Nanobody variants against the regulatory protein SoxS

Target, SoxS: MAVSRAGALVAGVAALLASGAATAETGAGAGKLRLLMVEQPGCEWCAAWDAAVGPAYPLTEEGRAAPLERVDILAVRGLALDLDRPARYTPTFILLRGDAELGRIEGYPGEDFFWGLLGRMLEEAGAR

Starting nanobody: EVQLVESGGGLVKPGGSLRLSCAASGFTFSIRIMAWFRQAPGKEREFVSAILRDGGTIYADSVKGRFTISRDNAKNSLYLQMNSLRAEDTAVYYCAAYRPGTFGLYPDGIDVWGQGTLVTVSS

The predicted pose of the binder on its target:
């Protein structure tokens, strides 16, 4: 029986419609942390995150350590960030120090998964 | 060379159990988040479970309470204990390592895949 393996993924989406939403917390390895939420209109899992986590986020230790910033997936390239790879899914949460990616969470599988992974990323970044 | 090699798949009746093993080589196992994904015929590869560097575990809703992921960093091994198996668990199961700094539910977050082991749950 033949088993197909899909090790690599899907062609990237060209998304260049940036307006400069770049935030200016740039620093050479010592910049402030922020959590960038890559979203788009009609994203059901983005809406699920907004309902379950969004209202509480700025009130949490995690949210104070890495304040939330939002960007439309089509505008991400215009931010000139130092990403490990393009953002292809919404929601995608990218932990940034200045413009440099420290880690990311692709998708939203529920509140416990989100908090567990974010806490890990913040611990490795030394923000806790 | 970087490798993940699964074993332990097979044919089992509904309600039965199987334990999958995955042997890792060629990379630093203990610092990677490890996962199991599965692919049923005609479907896309889907997330099953992940285990963090510190041993924290995460499960897809469809397997919670029935599957247990574990790791043994000294043996560079990942395991999946599958209990109370159902027909819908029939799939090829893949051991996977996330890219450093990447977590998520999608296959493209993975940079090392095993070749897979077939699990068939049938009466």
């Amino acid at each position: 029986m033949a088993v197909s393996r899909a090790g690599a993924l899907v062609a990237g989406v060209a998304a260049l419609l940036a307006s400069g939403a770049a935030t200016a917390e740039t620093g050479a390895g010592a910049g402030k942390l922020r959590l960038l939420m890559v979203e788009q209109p009609g994203c059901e899992w983005c809406a699920a995150w907004d309902a379950a986590v969004g209202p509480a986020y700025p009130l949490t230790e995690e949210g104070r350590a890495a304040p939330l910033e939002r960007v439309d997936i089509l505008a991400v390239r215009g931010l000139a960030l130092d990403l490990d790879r393009p953002a292809r899914y919404t929601p995608t949460f990218i932990l940034l120090r200045g413009d440099a990616e420290l880690g990311r969470i692709e998708g939203y599988p529920g509140e416990d998964f989100f908090w567990g992974l974010l806490g890990r990323m913040l611990e490795e970044a030394g923000a806790r | 060379e970087v490798q993940l090699v699964e074993s332990g798949g097979g044919l089992v009746k509904p309600g039965g159990s199987l334990r999958l093993s995955c042997a890792a080589s060629g990379f630093t196992f203990s610092i990677r988040i490890m996962a199991w994904f599965r692919q049923a015929p005609g479907k896309e590869r889907e997330f099953v479970s992940a285990i963090l560097r510190d041993g924290g575990t995460i499960y897809a809703d469809s397997v919670k309470g029935r599957f247990t992921i574990s790791r043994d960093n000294a043996k560079n091994s990942l395991y999946l204990q599958m209990n109370s198996l159902r027909a819908e668990d029939t799939a090829v199961y893949y051991c996977a390592a996330y890219r450093p700094g990447t977590f998520g539910l999608y296959p493209d977050g993975i940079d090392v895949w095993g070749q897979g082991t077939l699990v068939t749950v049938s009466s």

The site on SoxS comprised a strand from Glu101 to Glu106, a helical surface including Phe113, Leu117, Arg120 and Glu124, and loops carrying Arg85, Tyr89, Gly107 and Pro109. The nanobody's CDR3 lay along the strand, making backbone hydrogen bonds, while CDR2 faced the helix. Numbering is sequential along each chain and follows no antibody scheme. All structures and binding effects here are computed estimates that experiments would have to confirm.

1. The first change was Asp108 to Leu in CDR3, where the aspartate rested against target Tyr89 and hydrogen-bonded to it. When this was applied to the starting binder, predicted binding went down. The variant could not be placed reliably, but leucine's side chain cannot form that hydrogen bond, which may explain the loss.

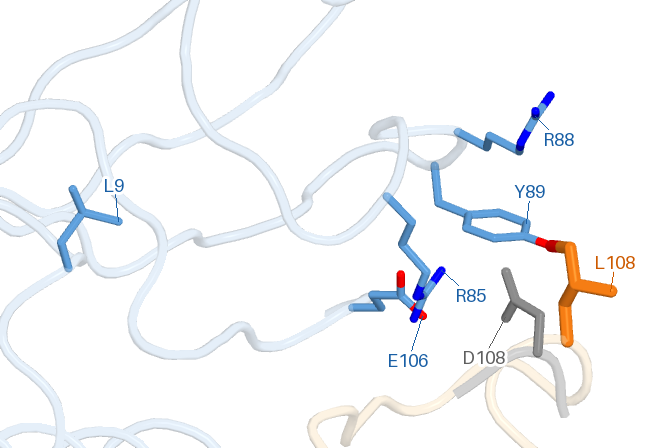
Binder Asp108 to Leu, with the old side chain in gray, the new one in orange, and target residues including Arg85, Tyr89 and Glu106 in blue. In every panel, a dashed line is a polar contact in that particular model; the description keeps to bonds found in a majority of the models.

2. Tyr106 to Ser replaced a CDR3 ring that lay against target Tyr89, Glu106 and Gly107. Grafting it onto the running best, still the starting design, loosened the predicted grip. No trustworthy pose emerged, though serine is probably too small to cover the same surface.

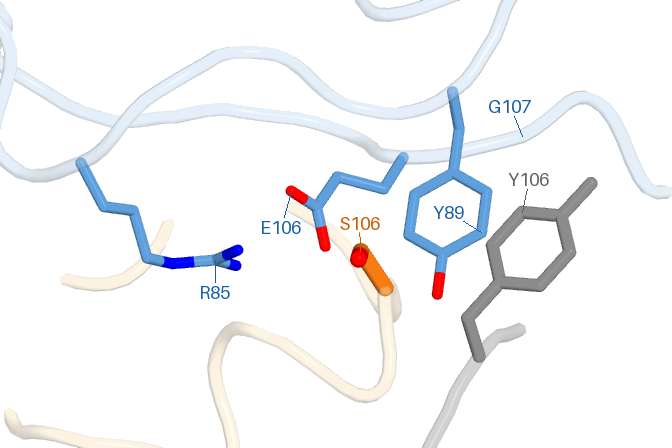
Binder Tyr106 to Ser, overlaid on the earlier design's pose, with target Arg85, Tyr89, Glu106 and Gly107.

3. Asp54 to Ser altered a CDR2 residue that leaned on target Arg120 and formed a salt bridge with it. This variant was predicted to be a worse binder than the running best. Its placement was uncertain, but losing the negative charge beside the arginine is a plausible cause.

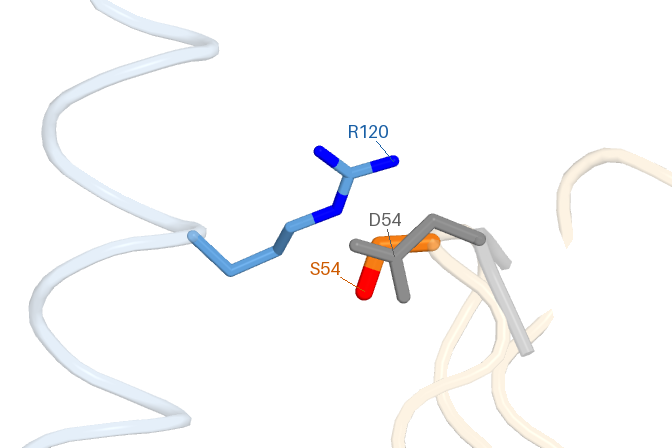
Binder Asp54 to Ser, overlaid on the earlier design's pose, with target Arg120.

4. Gly104 to Ser added a side chain in CDR3, where the glycine only grazed target Glu106 and Phe113. Relative to the running best, it made the modelled interaction much stronger, and it was carried forward. The serine sat against target Glu106 and hydrogen-bonded to it. A small hydroxyl group probably suits this spot because it can reach a polar partner without crowding the neighbouring backbone pairing.

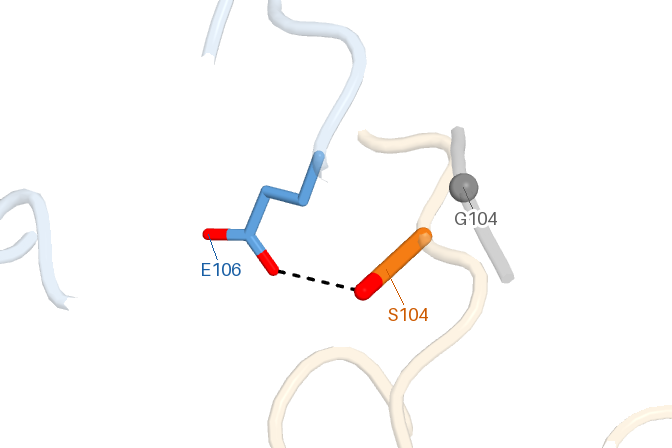
Binder Gly104 to Ser, with target Glu106.

5. Ser104 to Arg exchanged that serine, with its hydrogen bond to target Glu106, for a long, positive side chain. After this change, the binder was expected to hold on far more loosely than the running best. There was no dependable structure to inspect. Arginine complements glutamate in charge, but it may simply have been too large here.

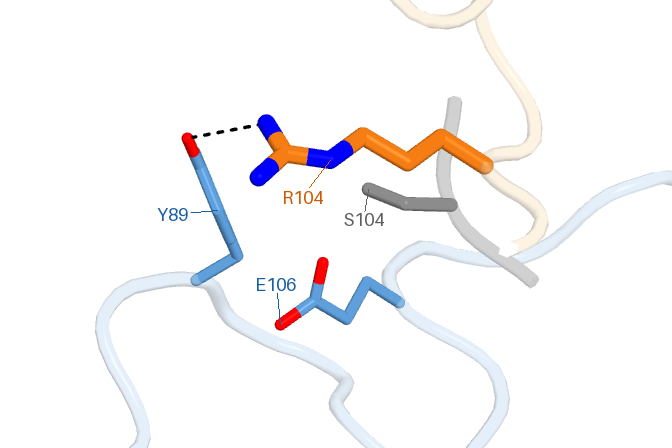
Binder Ser104 to Arg, with target Tyr89 and Glu106.

6. Tyr106 to Leu replaced the binder ring that now contacted target Tyr89 and Glu106. With this applied, computed binding fell sharply. Leucine still touched target Tyr89 but no longer Glu106, and binder Leu105 lost its contact with target Gly107. Taken with the serine variant, this suggests that the position depends on tyrosine's reach and broad ring, which hydrophobicity alone does not replace.

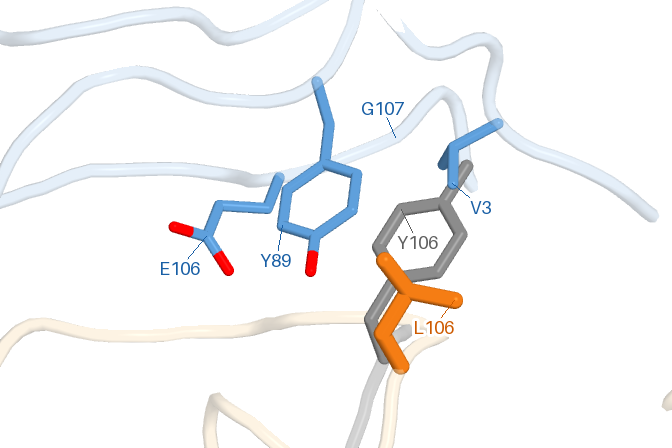
Binder Tyr106 to Leu, with target residues including Tyr89, Glu106 and Gly107.

7. Phe103 to Val shortened a CDR3 residue whose backbone paired with target Arg104 and Glu106 and whose ring met target Pro109 and Leu117. Putting it into the running best greatly loosened the predicted grip. Valine kept the backbone bonds and touched target Phe113 and Leu117 but not Pro109, while binder Thr102 gained contact with target Arg104. The smaller side chain probably underfilled this hydrophobic patch.

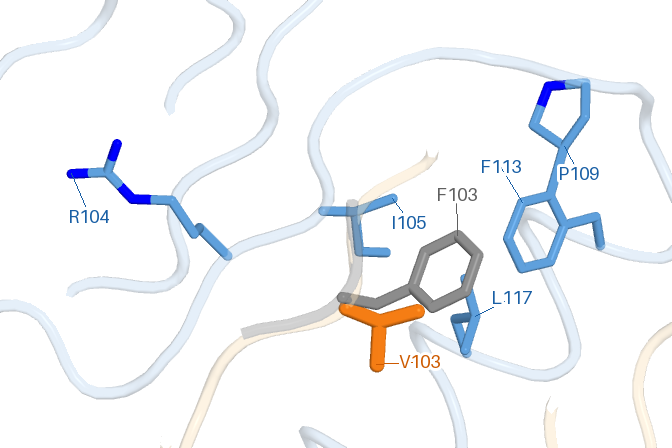
Binder Phe103 to Val, with target residues including Pro109, Phe113 and Leu117.

8. Ile58 to Tyr changed a CDR2 residue that rested on target Phe113. The variant was predicted to bind better than the running best and took its place. Tyrosine kept the Phe113 contact and also reached target Pro109. Aromatic rings often sit well against proline, so this wider coverage likely supplied the gain.

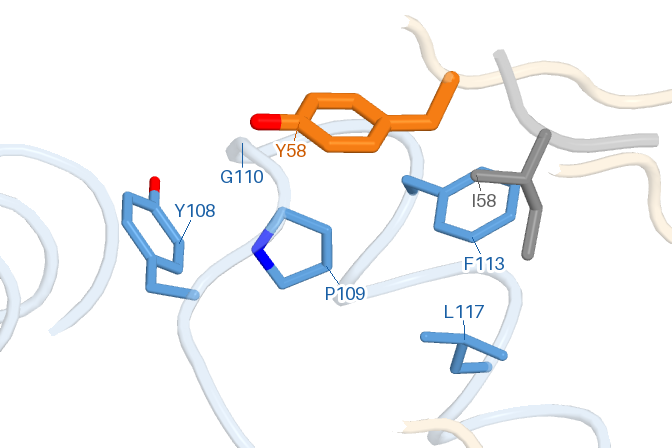
Binder Ile58 to Tyr, with target residues including Tyr108, Pro109 and Phe113.

9. Phe103 to Tyr added a hydroxyl to the binder ring that now lay among target Pro109, Phe113 and Leu117. Compared with the running best, the modelled interaction became much weaker. Tyrosine retained the same partners and backbone bonds, so the contacts do not explain the result. One possibility is the cost of burying a hydroxyl in nonpolar surroundings.

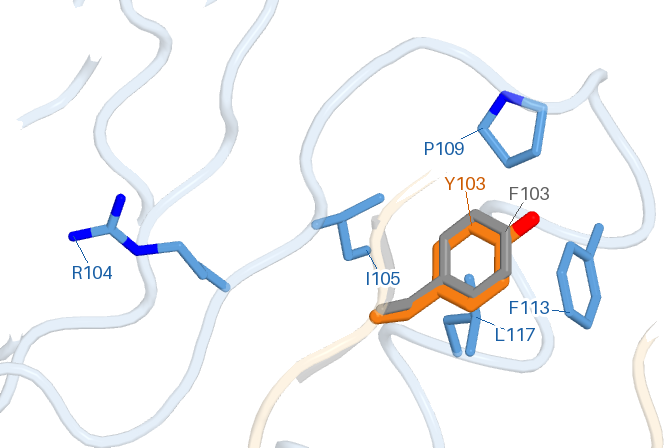
Binder Phe103 to Tyr, with target residues including Pro109, Phe113 and Leu117.

10. Ser104 to Pro put a rigid ring in place of the binder's hydrogen-bonding partner for target Glu106. Afterward, the binder was expected to hold the target much less tightly than the running best. Its binding mode was unresolved. Proline lacks the hydroxyl and restricts the backbone, which could have disturbed the pairing on either side.

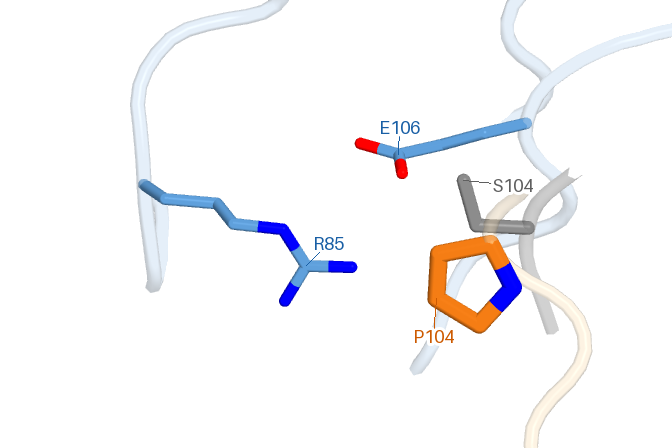
Binder Ser104 to Pro, with target Arg85 and Glu106.

11. Ser104 to Tyr replaced the same serine beside target Glu106 with an aromatic residue. Once this was applied, predicted binding dropped steeply. No reliable pose was obtained. Tyrosine carries its hydroxyl much farther from the backbone, so, as with arginine, bulk was the likely problem.

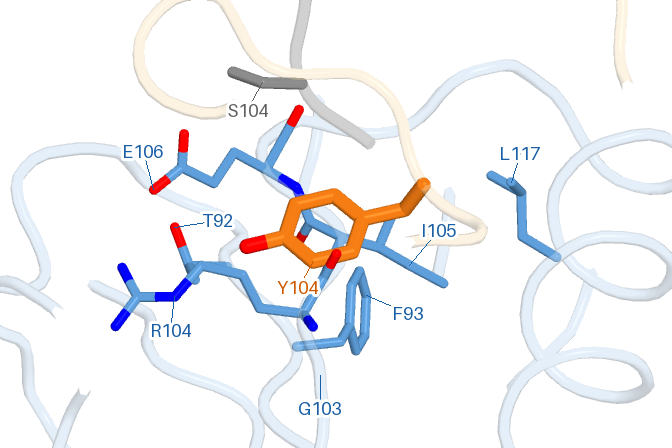
Binder Ser104 to Tyr, overlaid on the earlier design's pose, with target residues including Arg104, Ile105 and Glu106.

12. This trial combined Ala50 to Val in CDR2 with Gly101 to Trp in CDR3. The alanine touched target Phe113, and the glycine's backbone bonded to that of target Arg104. Grafting both onto the running best weakened its computed grip. Both interactions survived, and tryptophan added contact with target Arg120 and Glu124, leaving the loss unexplained by contacts. Crowding by valine or the loss of glycine's flexibility could be responsible, but neither change was tried alone.

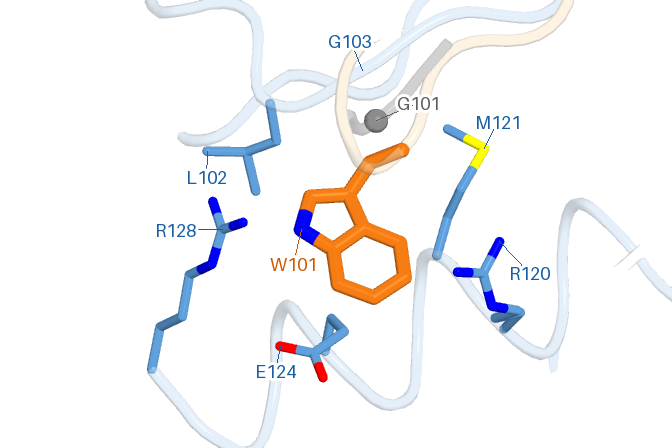
Binder Gly101 to Trp, with target residues including Arg120, Met121 and Glu124.

13. Thr102 to Ile changed a CDR3 residue that only brushed target Arg85 and Arg104. The variant came out as a poorer predicted binder than the running best. Isoleucine pressed against both arginines, and binder Asp108 gained a salt bridge and a backbone hydrogen bond with target Arg85. These additions do not account for the decline, although a nonpolar group may be a poor match for such charged neighbours.

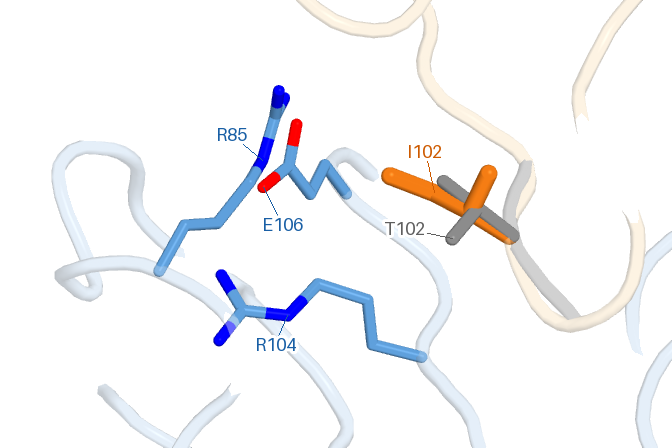
Binder Thr102 to Ile, with target Arg85, Arg104 and Glu106.

14. Phe103 to Ile and Tyr106 to Asn came together in CDR3. The phenylalanine lay against target Pro109, Phe113 and Leu117, and the tyrosine against target Tyr89 and Glu106. Relative to the running best, the pair made the modelled interaction far weaker. The new contacts were uncertain and the effects cannot be separated, but the result agreed with the earlier losses at both positions.

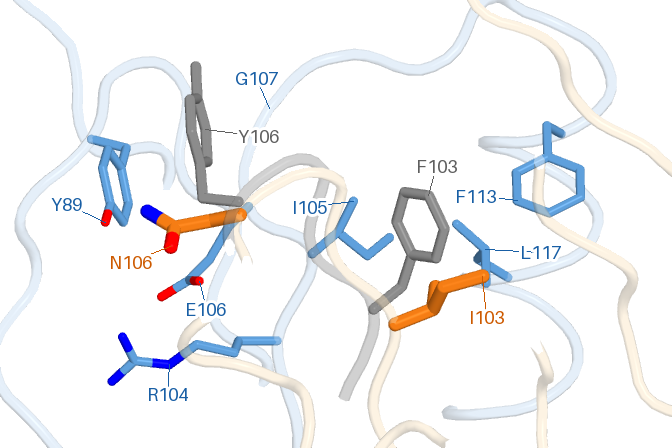
Binder Phe103 to Ile and Tyr106 to Asn, overlaid on the earlier design's pose, with target residues including Tyr89, Glu106, Phe113 and Leu117.

15. Arg99 to Leu removed a positive CDR3 charge that sat close to target Arg85. After this change, the binder was expected to hold on about as tightly as the running best, which stayed in place. Leucine made no consistent contact with the target. Any repulsion between the arginines was apparently minor, or its relief was offset by another cost.

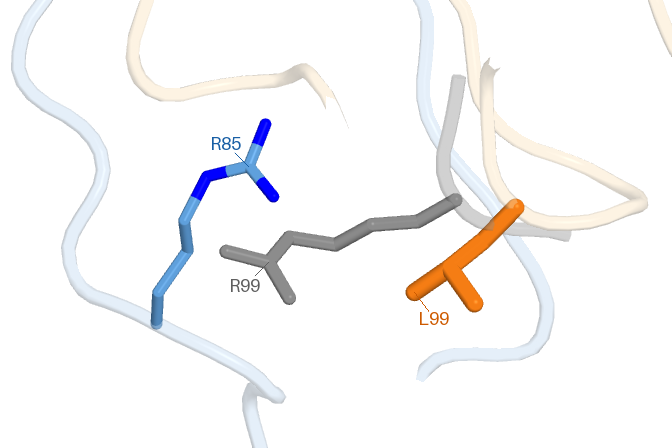
Binder Arg99 to Leu, with target Arg85.

16. Arg53 to Ser in CDR2 was paired with Thr102 to Asp in CDR3. The arginine lay against the similarly charged target Arg120, while the threonine made glancing contact with target Arg85 and Arg104. With both applied, predicted binding went up, and both were kept. Serine scarcely reached target Arg120, and aspartate formed a salt bridge with target Arg85, though it also sat near the negative target Glu101. Reduced repulsion, the new salt bridge or both could explain the gain.

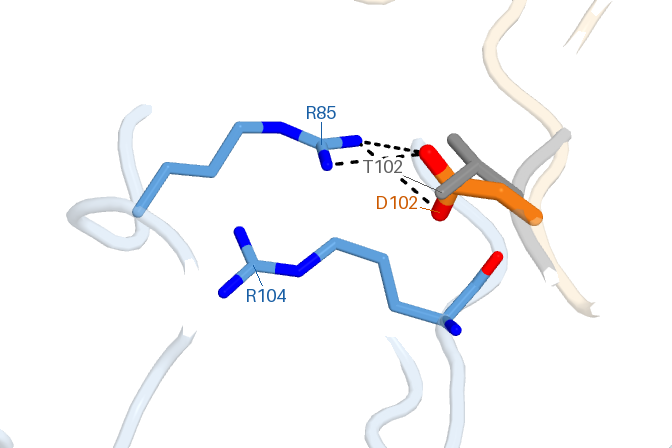
Binder Thr102 to Asp, with target Arg85 and Arg104.

The best design overall carried Arg53 to Ser, Ile58 to Tyr, Thr102 to Asp and Gly104 to Ser. It was predicted to bind far better than the start, with a confidently modelled interface.

Its sequence: EVQLVESGGGLVKPGGSLRLSCAASGFTFSIRIMAWFRQAPGKEREFVSAILSDGGTYYADSVKGRFTISRDNAKNSLYLQMNSLRAEDTAVYYCAAYRPGDFSLYPDGIDVWGQGTLVTVSS

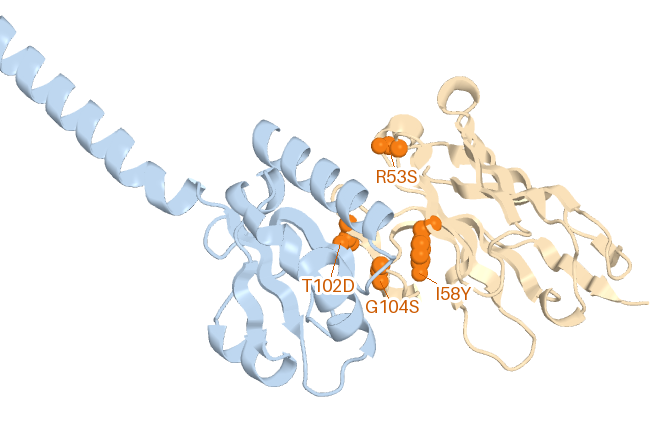
The whole final complex, with SoxS in pale blue, the nanobody in pale orange and the side chains that differ from the start as orange spheres.

For this target, the predictions favor a CDR3 whose residues 101, 103 and 105 pair with the backbone of target Arg104 and Glu106. Within that loop, they favor phenylalanine at 103 against target Pro109, Phe113 and Leu117, a small serine at 104 bonding to target Glu106, and tyrosine at 106 and aspartate at 108 beside target Tyr89. In CDR2, they favor tyrosine at 58, which joined binder Ala50 and Leu52 around target Phe113, and aspartate at 54 opposite target Arg120. Binder Ser53 and Asp102 also appear to suit the target's arginines, though they are supported only as a pair.

The predictions argue against shrinking the rings at binder positions 103 and 106, adding a hydroxyl at 103, placing bulk or proline at 104, and giving up the aspartates at 54 and 108. They also disfavor isoleucine at 102 and the combination of valine at 50 with tryptophan at 101, both of which added contacts yet lowered predicted binding.